Engineer: A tryptophan stands out among the methionines, leucines and arginines of this largely helical site. The target is a RadC-like JAB domain-containing protein from Sphingobium, possibly just one domain of it.

Target: MQVPDPHPMLAVLDAAWRPQRMVPLDAGWQGALMRLMMDEESWVAIIQRRASTLSPAPRAADLMLTRSLFRSLHPLGIGLADHVIEAGHDRFSFRTAGLL

Starting design, an 83-residue minibinder: LEEDLKYFKRIKGRLEKKIEEMDEDDEDYEYNKLEANIQLSFIEDFIEQLEGADKMSKKELKKFKRAVKKFRRFVDQVEEELD

Predicted structure:
């Protein structure tokens, strides 16, 4: 299985799914996790950036990240609105593709 | 809350040991390490908040206790994967 892209980010979203801020997925949340959990409905999206020379198509590792994060967020009451992979000007949306 | 904190710290320790013992030659190593580090970051952040709970107002504490229940379900999932 290929290595996941380094430093995946989470976009914290508002009720209309517009990005409000970005937090690193694998680093300290500094209270953002608690705020997301204390709200009645909270949404995030996974954002991965790739070199512009690569395809934004999901790899096996990306699918596993989506599933793992969805499972981790579900008991916390936080919804996973999308998983987006960007490579230069190209992008892939898991939700648009029907994978979420 | 004290029982929850003890539980979360115990699972944190087990997760840290799992990360330490991961086989670098495993084909899924980088993914397994990333997943475990994400889980660890969640637990560490929540433990810090829980340790500060005695400074919360009564209203804040009620909301926080609901969050602790949710977080316990997440930690239960992590524990299940460790077994």
């Amino acid at each position: 299985m290929q290595v996941p892209d380094p430093h995946p980010m989470l976009a914290v979203l508002d009720a209309a799914w517009r990005p409000q801020r970005m937090v690193p997925l694998d680093a300290g949340w500094q209270g953002a996790l608690m705020r997301l959990m204390m709200d009645e409905e909270s949404w995030v999206a996974i954002i991965q950036r790739r070199a512009s020379t690569l395809s934004p198509a999901p790899r096996a590792a990306d699918l596993m990240l989506t599933r793992s994060l969805f499972r981790s967020l579900h008991p916390l009451g936080i919804g996973l609105a999308d998983h987006v992979i960007e490579a230069g000007h190209d992008r892939f949306s898991f939700r648009t593709a029907g994978l979420l | 809350l004290e029982e929850d904190l003890k539980y979360f710290k115990r699972i944190k320790g087990r997760l840290e040991k799992k990360i330490e013992e991961m086989d670098e030659d495993d084909e899924d190593y980088e993914y397994n390490k990333l997943e475990a580090n994400i889980q660890l970051s969640f637990i560490e952040d929540f433990i810090e908040q829980l340790e500060g709970a005695d400074k919360m107002s009564k209203k804040e504490l009620k909301k926080f206790k609901r969050a602790v229940k949710k977080f316990r379900r997440f930690v239960d999932q992590v524990e299940e994967e460790l077994d």

Analyst: All the structures and binding outcomes here come from computation, and none from measurement.

Engineer: The first round is Q77T. On binder helix 3, Gln77 hydrogen-bonds to the target's Arg71 backbone and rests against Pro75. What happens?

Analyst: It is predicted to be harmless, with no gain, so the starting design remains the running best. Thr77 makes no lasting contact, but new contacts from helix 2 may compensate.

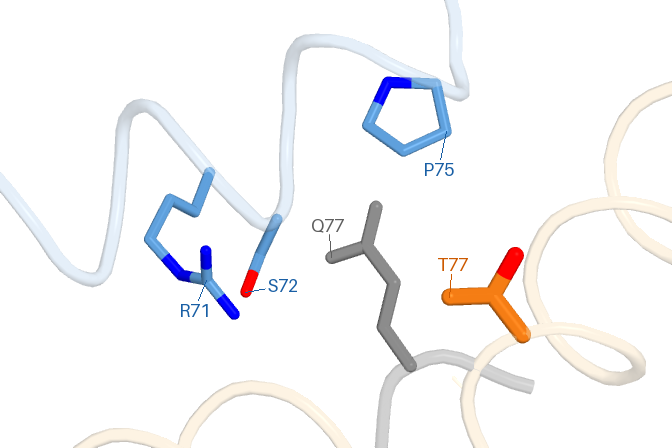
Q77T beside target Arg71, Ser72 and Pro75, with the old side chain gray, the new one orange and target residues blue. The close-ups each come from a single predicted structure, whose polar contacts are dashed; the text goes by what most predictions agree on, which may be fewer bonds.

Engineer: What about K63M, where helix 3 meets target Met38?

Analyst: Predicted affinity holds level. Methionine keeps the contact, which probably needs only a nonpolar stretch of side chain.

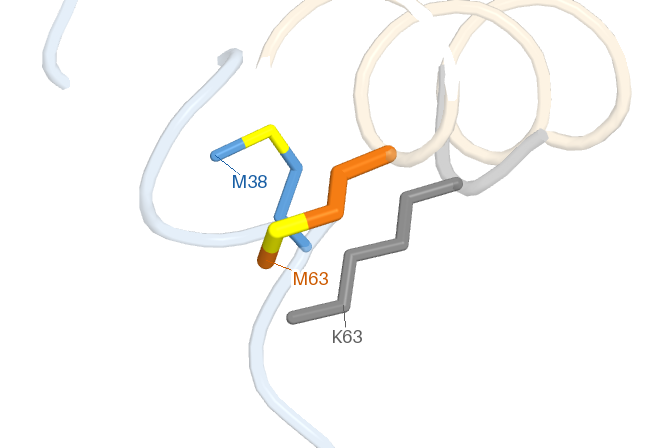
K63M with target Met38.

Engineer: And E81L? Binder Glu81 forms a salt bridge with target Arg71.

Analyst: The score is about the same. Leu81 has no stable partner, so that bridge seems dispensable.

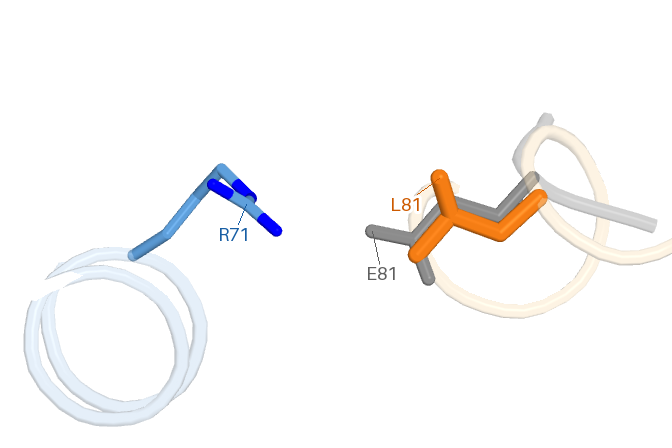
E81L with target Arg71.

Engineer: F64V shrinks a helix 3 residue lying against target Met34.

Analyst: That is predicted to be harmless. Valine still reaches Met34, suggesting the ring is unnecessary.

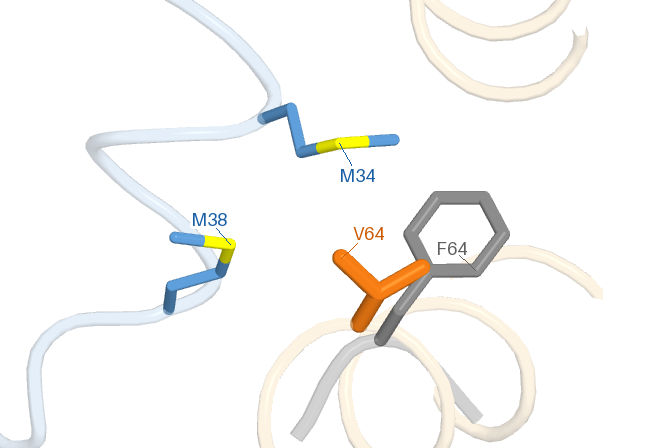
F64V with target Met34 and Met38.

Engineer: E60D shortens a helix 3 glutamate that grazes target Met38.

Analyst: Predicted affinity hardly moves. Asp60 settles against Met38, to no evident benefit. None of these edits is kept.

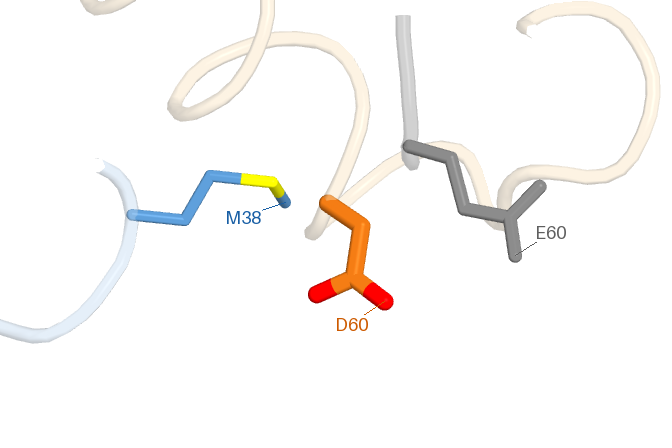
E60D with target Met38.

Engineer: How does E27I+F46R+R73V fare? Binder Glu27 sits in a loop without a steady partner, Phe46 on helix 2 covers target Met34 and Met37, and Arg73 on helix 3 brushes Pro75.

Analyst: It is predicted to be very harmful, and the binder cannot be placed reliably. Putting a charge against the methionines is a plausible cause, but no edit is tested alone.

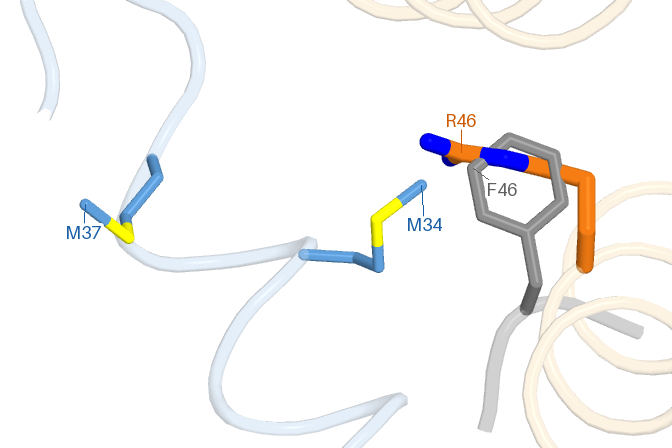
F46R with target Met34 and Met37.

Engineer: Q39R changes a helix 2 glutamine with no consistent target contact.

Analyst: Predicted affinity stays put, and the edit is dropped. Arg39 lies near target Arg71, but the like charges seem tolerated, perhaps because both side chains are flexible.

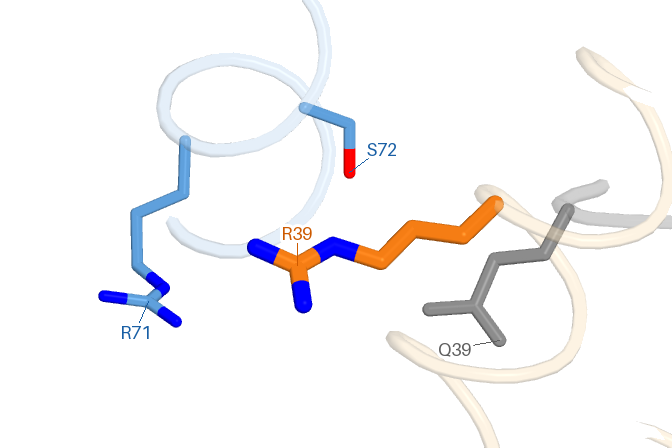
Q39R with target Arg71 and Ser72.

Engineer: I38W enlarges the helix 2 residue touching target Leu25.

Analyst: It is expected to reduce affinity. Trp38 reaches target Trp29, Leu65 and Leu69, but binder Phe42 loses Leu73, and Asp45 loses Trp29 and its hydrogen bond to Gln30. The bulky ring probably displaces its neighbours.

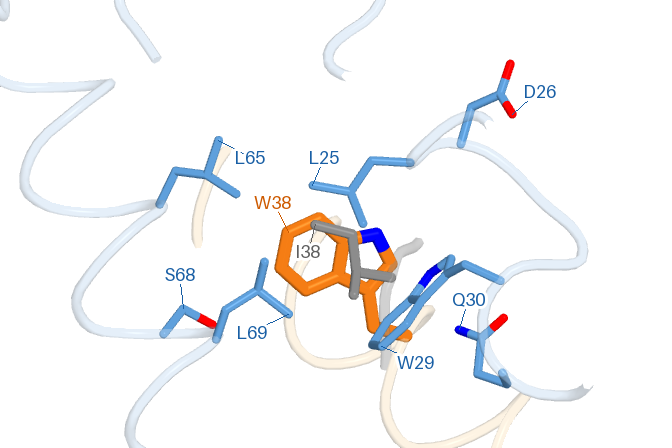
I38W with target Leu25, Trp29, Leu65 and Leu69.

Engineer: Then E35V? On helix 2, Glu35 touches and hydrogen-bonds to target Ser68, and pairs with Arg71.

Analyst: Predicted affinity rises, making this the running best. Val35 keeps only the packing against Ser68. Perhaps those polar bonds did not repay the cost of partly burying a charge.

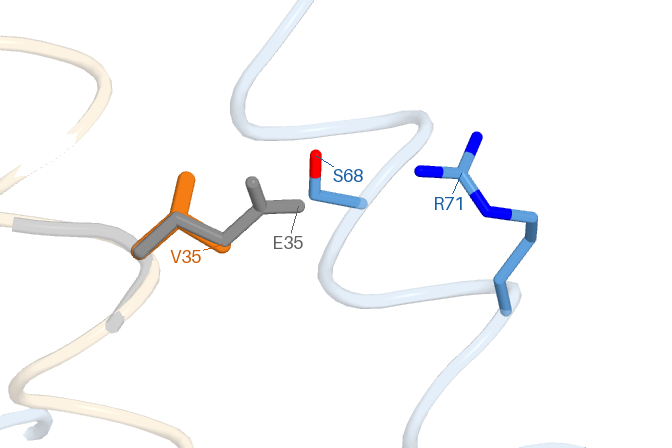
E35V with target Ser68 and Arg71.

Engineer: On that background comes D45E+F46L+Q49M, all in helix 2. Asp45 touches target Trp29 and bonds to the Gln30 and Gly31 backbone, Phe46 covers Met34 and Met37, and Gln49 meets Gly31 and Met34.

Analyst: It is far inferior by the score. Glu45 moves to Gly31, Ala32 and Leu33, while Leu46 and Met49 keep only Met34. Binder Ser41 and Gln77 also lose hydrogen bonds. Thinner coverage of Trp29 and Met37 may matter, though the edits cannot be separated.

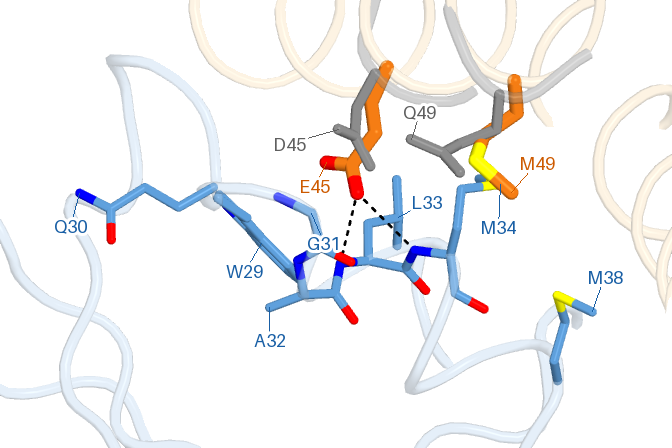
D45E+Q49M with target Trp29 through Met34, and Met38.

Engineer: What of Y31L+F42Q+R73L? On helix 2, Tyr31 lies against target Met64 and bonds to its backbone and to Ser68, while Phe42 nestles among Trp29, Leu33, Leu73 and Leu76. Binder Arg73 bonds to the Pro75 backbone.

Analyst: Predicted affinity falls steeply. Leu31 touches Ala61 and Met64 without hydrogen bonds, and binder Leu73 disengages. Gln42 bonds to Ser72 but loses target Leu73 and Leu76, and binder Phe74 slips off Pro75 and Leu76. A polar amide probably suits that oily pocket poorly, but any of the edits could contribute.

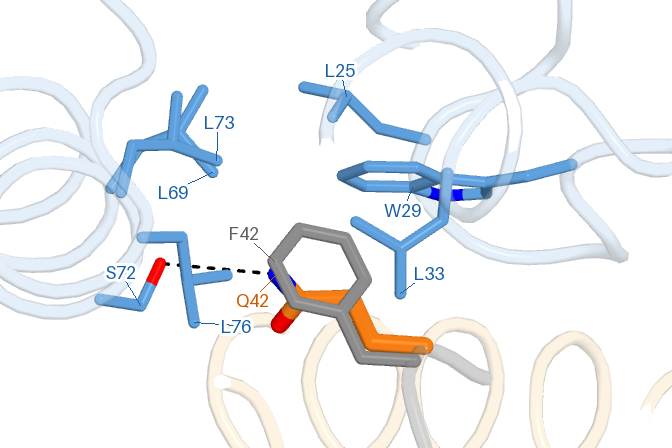
F42Q with target Trp29, Leu33, Ser72, Leu73 and Leu76.

Engineer: E30D alters a helix 2 residue that only skims target Pro4.

Analyst: It is predicted to be harmless but no help. Asp30 skims Pro4 too, so little seems at stake. The running best still carries E35V alone.

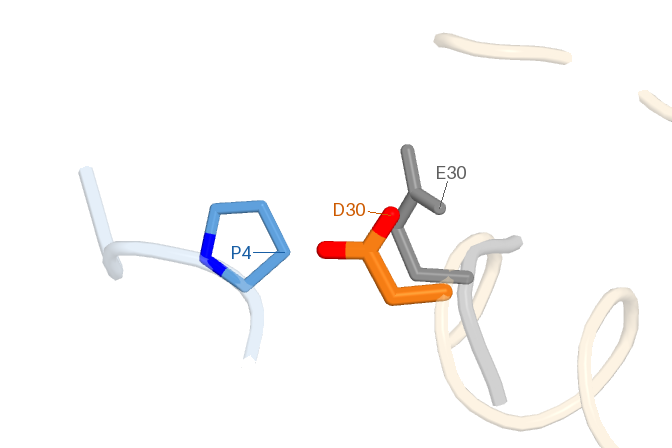
E30D with target Pro4.

Engineer: And Q39D+S41Q+D45Y, along helix 2? Gln39 has no regular partner, Ser41 touches target Asp26 and bonds to Trp29, and Asp45 meets Trp29 and the Gln30 and Gly31 backbone.

Analyst: This is expected to enhance affinity greatly, and it becomes the running best. Asp39 forms a salt bridge with Arg71, Gln41 leans on Trp29, and Tyr45 spreads over Gln30, Gly31 and Met34. The pose shifts, bringing binder Tyr31 against Arg67 and Ser68, and moving binder Leu34 from Pro8, Asp26 and Leu65 to Met64. Charge pairing and broader packing may both help, but no single edit can take the credit.

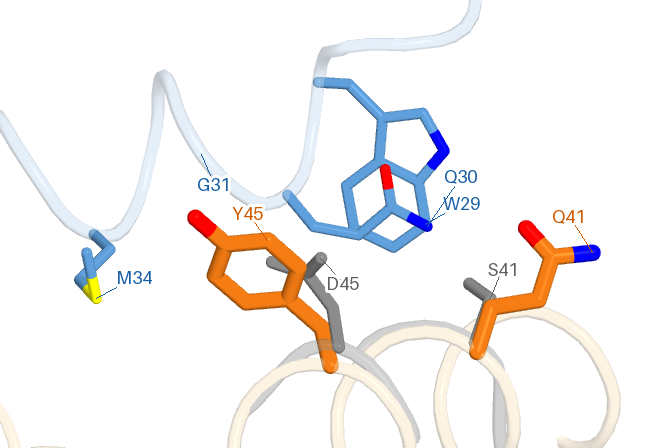
D45Y+S41Q with target Trp29, Gln30, Gly31 and Met34, the old binder laid onto the new pose.

Engineer: With Tyr31 now against target Arg67 and Ser68, what does Y31Q do?

Analyst: Predicted affinity falls sharply. Gln31 touches only Met64, and binder Phe42 loses Met37. The ring's broad face probably helps seat this end of the helix.

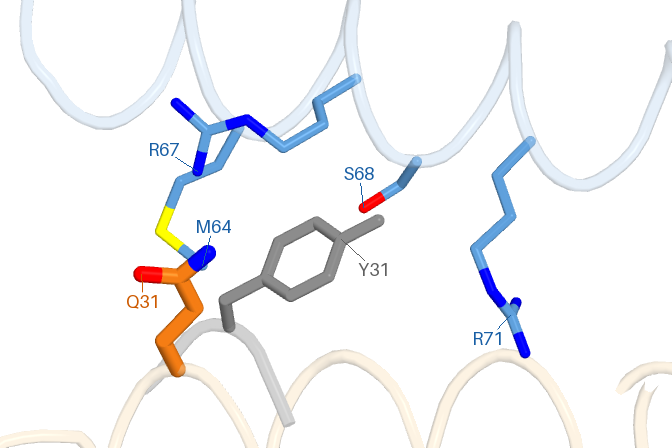
Y31Q with target Met64, Arg67, Ser68 and Arg71.

Engineer: And Y31F, at that same tyrosine?

Analyst: It is predicted to be harmful, though less so than glutamine. Phe31 keeps Arg67 and Ser68 and adds Met64, so the contacts don't explain the drop. The hydroxyl apparently matters as well as the ring, and tyrosine stays.

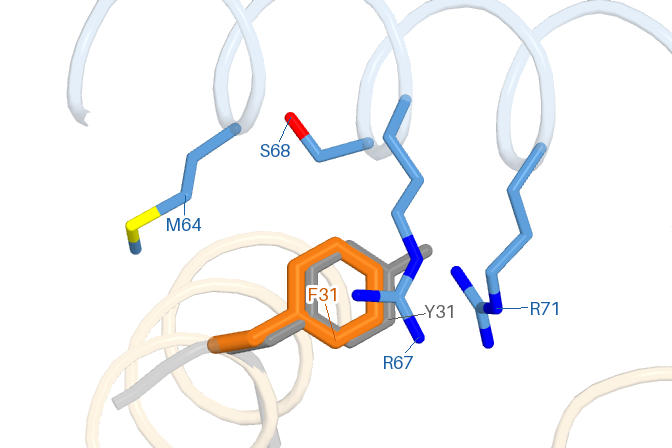
Y31F with target Met64, Arg67, Ser68 and Arg71.

Engineer: How about D39G+Q49M+R66H? Binder Asp39 pairs with target Arg71, and Gln49 touches Met34. On helix 3, Arg66 bonds to the Met38 backbone and forms a salt bridge with Glu40.

Analyst: It is far inferior by the score, with no trustworthy bound arrangement. Removing charged anchors from both helices could be responsible, as could glycine loosening helix 2, but neither is isolated.

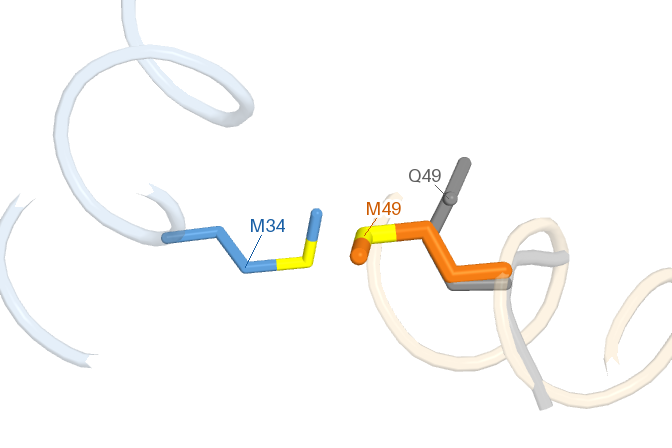
Q49M with target Met34, the variant laid onto the earlier design's pose.

Engineer: Which design is best overall?

Analyst: The one carrying E35V+Q39D+S41Q+D45Y. It is far superior to the start by the score, and its interface is predicted with confidence.

Final design: LEEDLKYFKRIKGRLEKKIEEMDEDDEDYEYNKLVANIDLQFIEYFIEQLEGADKMSKKELKKFKRAVKKFRRFVDQVEEELD

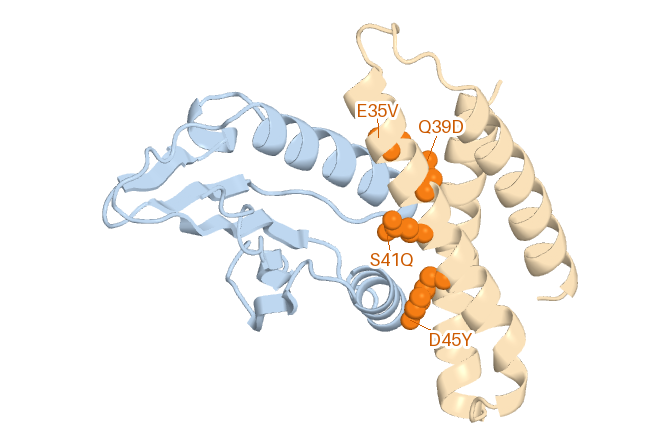
The whole final complex, with the target pale blue, the binder pale orange and side chains that differ from the start as orange spheres.

Engineer: So what does this target want from a binder?

Analyst: The predictions favor an aromatic-rich helix 2 laid across the target's nonpolar patch. Phe42 sits among Trp29, Leu33, Met37 and Leu76, while Tyr45 and Phe46 cover Met34, and Gln41 flanks Trp29. Around this core, binder Asp39 pairs with target Arg71, and binder Arg66 with target Glu40. Support for those choices comes from combined edits.

Single edits give firmer evidence for tyrosine at binder position 31, a small nonpolar valine at 35, and isoleucine over tryptophan at 38. Positions 30, 60, 63, 64, 77 and 81 tolerate the substitutions tried, at least in the earlier pose. The predictions argue against crowding position 38 or replacing Tyr31 and, more tentatively, against polar or smaller side chains at 42 and 46 or removing the charges at 39 and 66 together.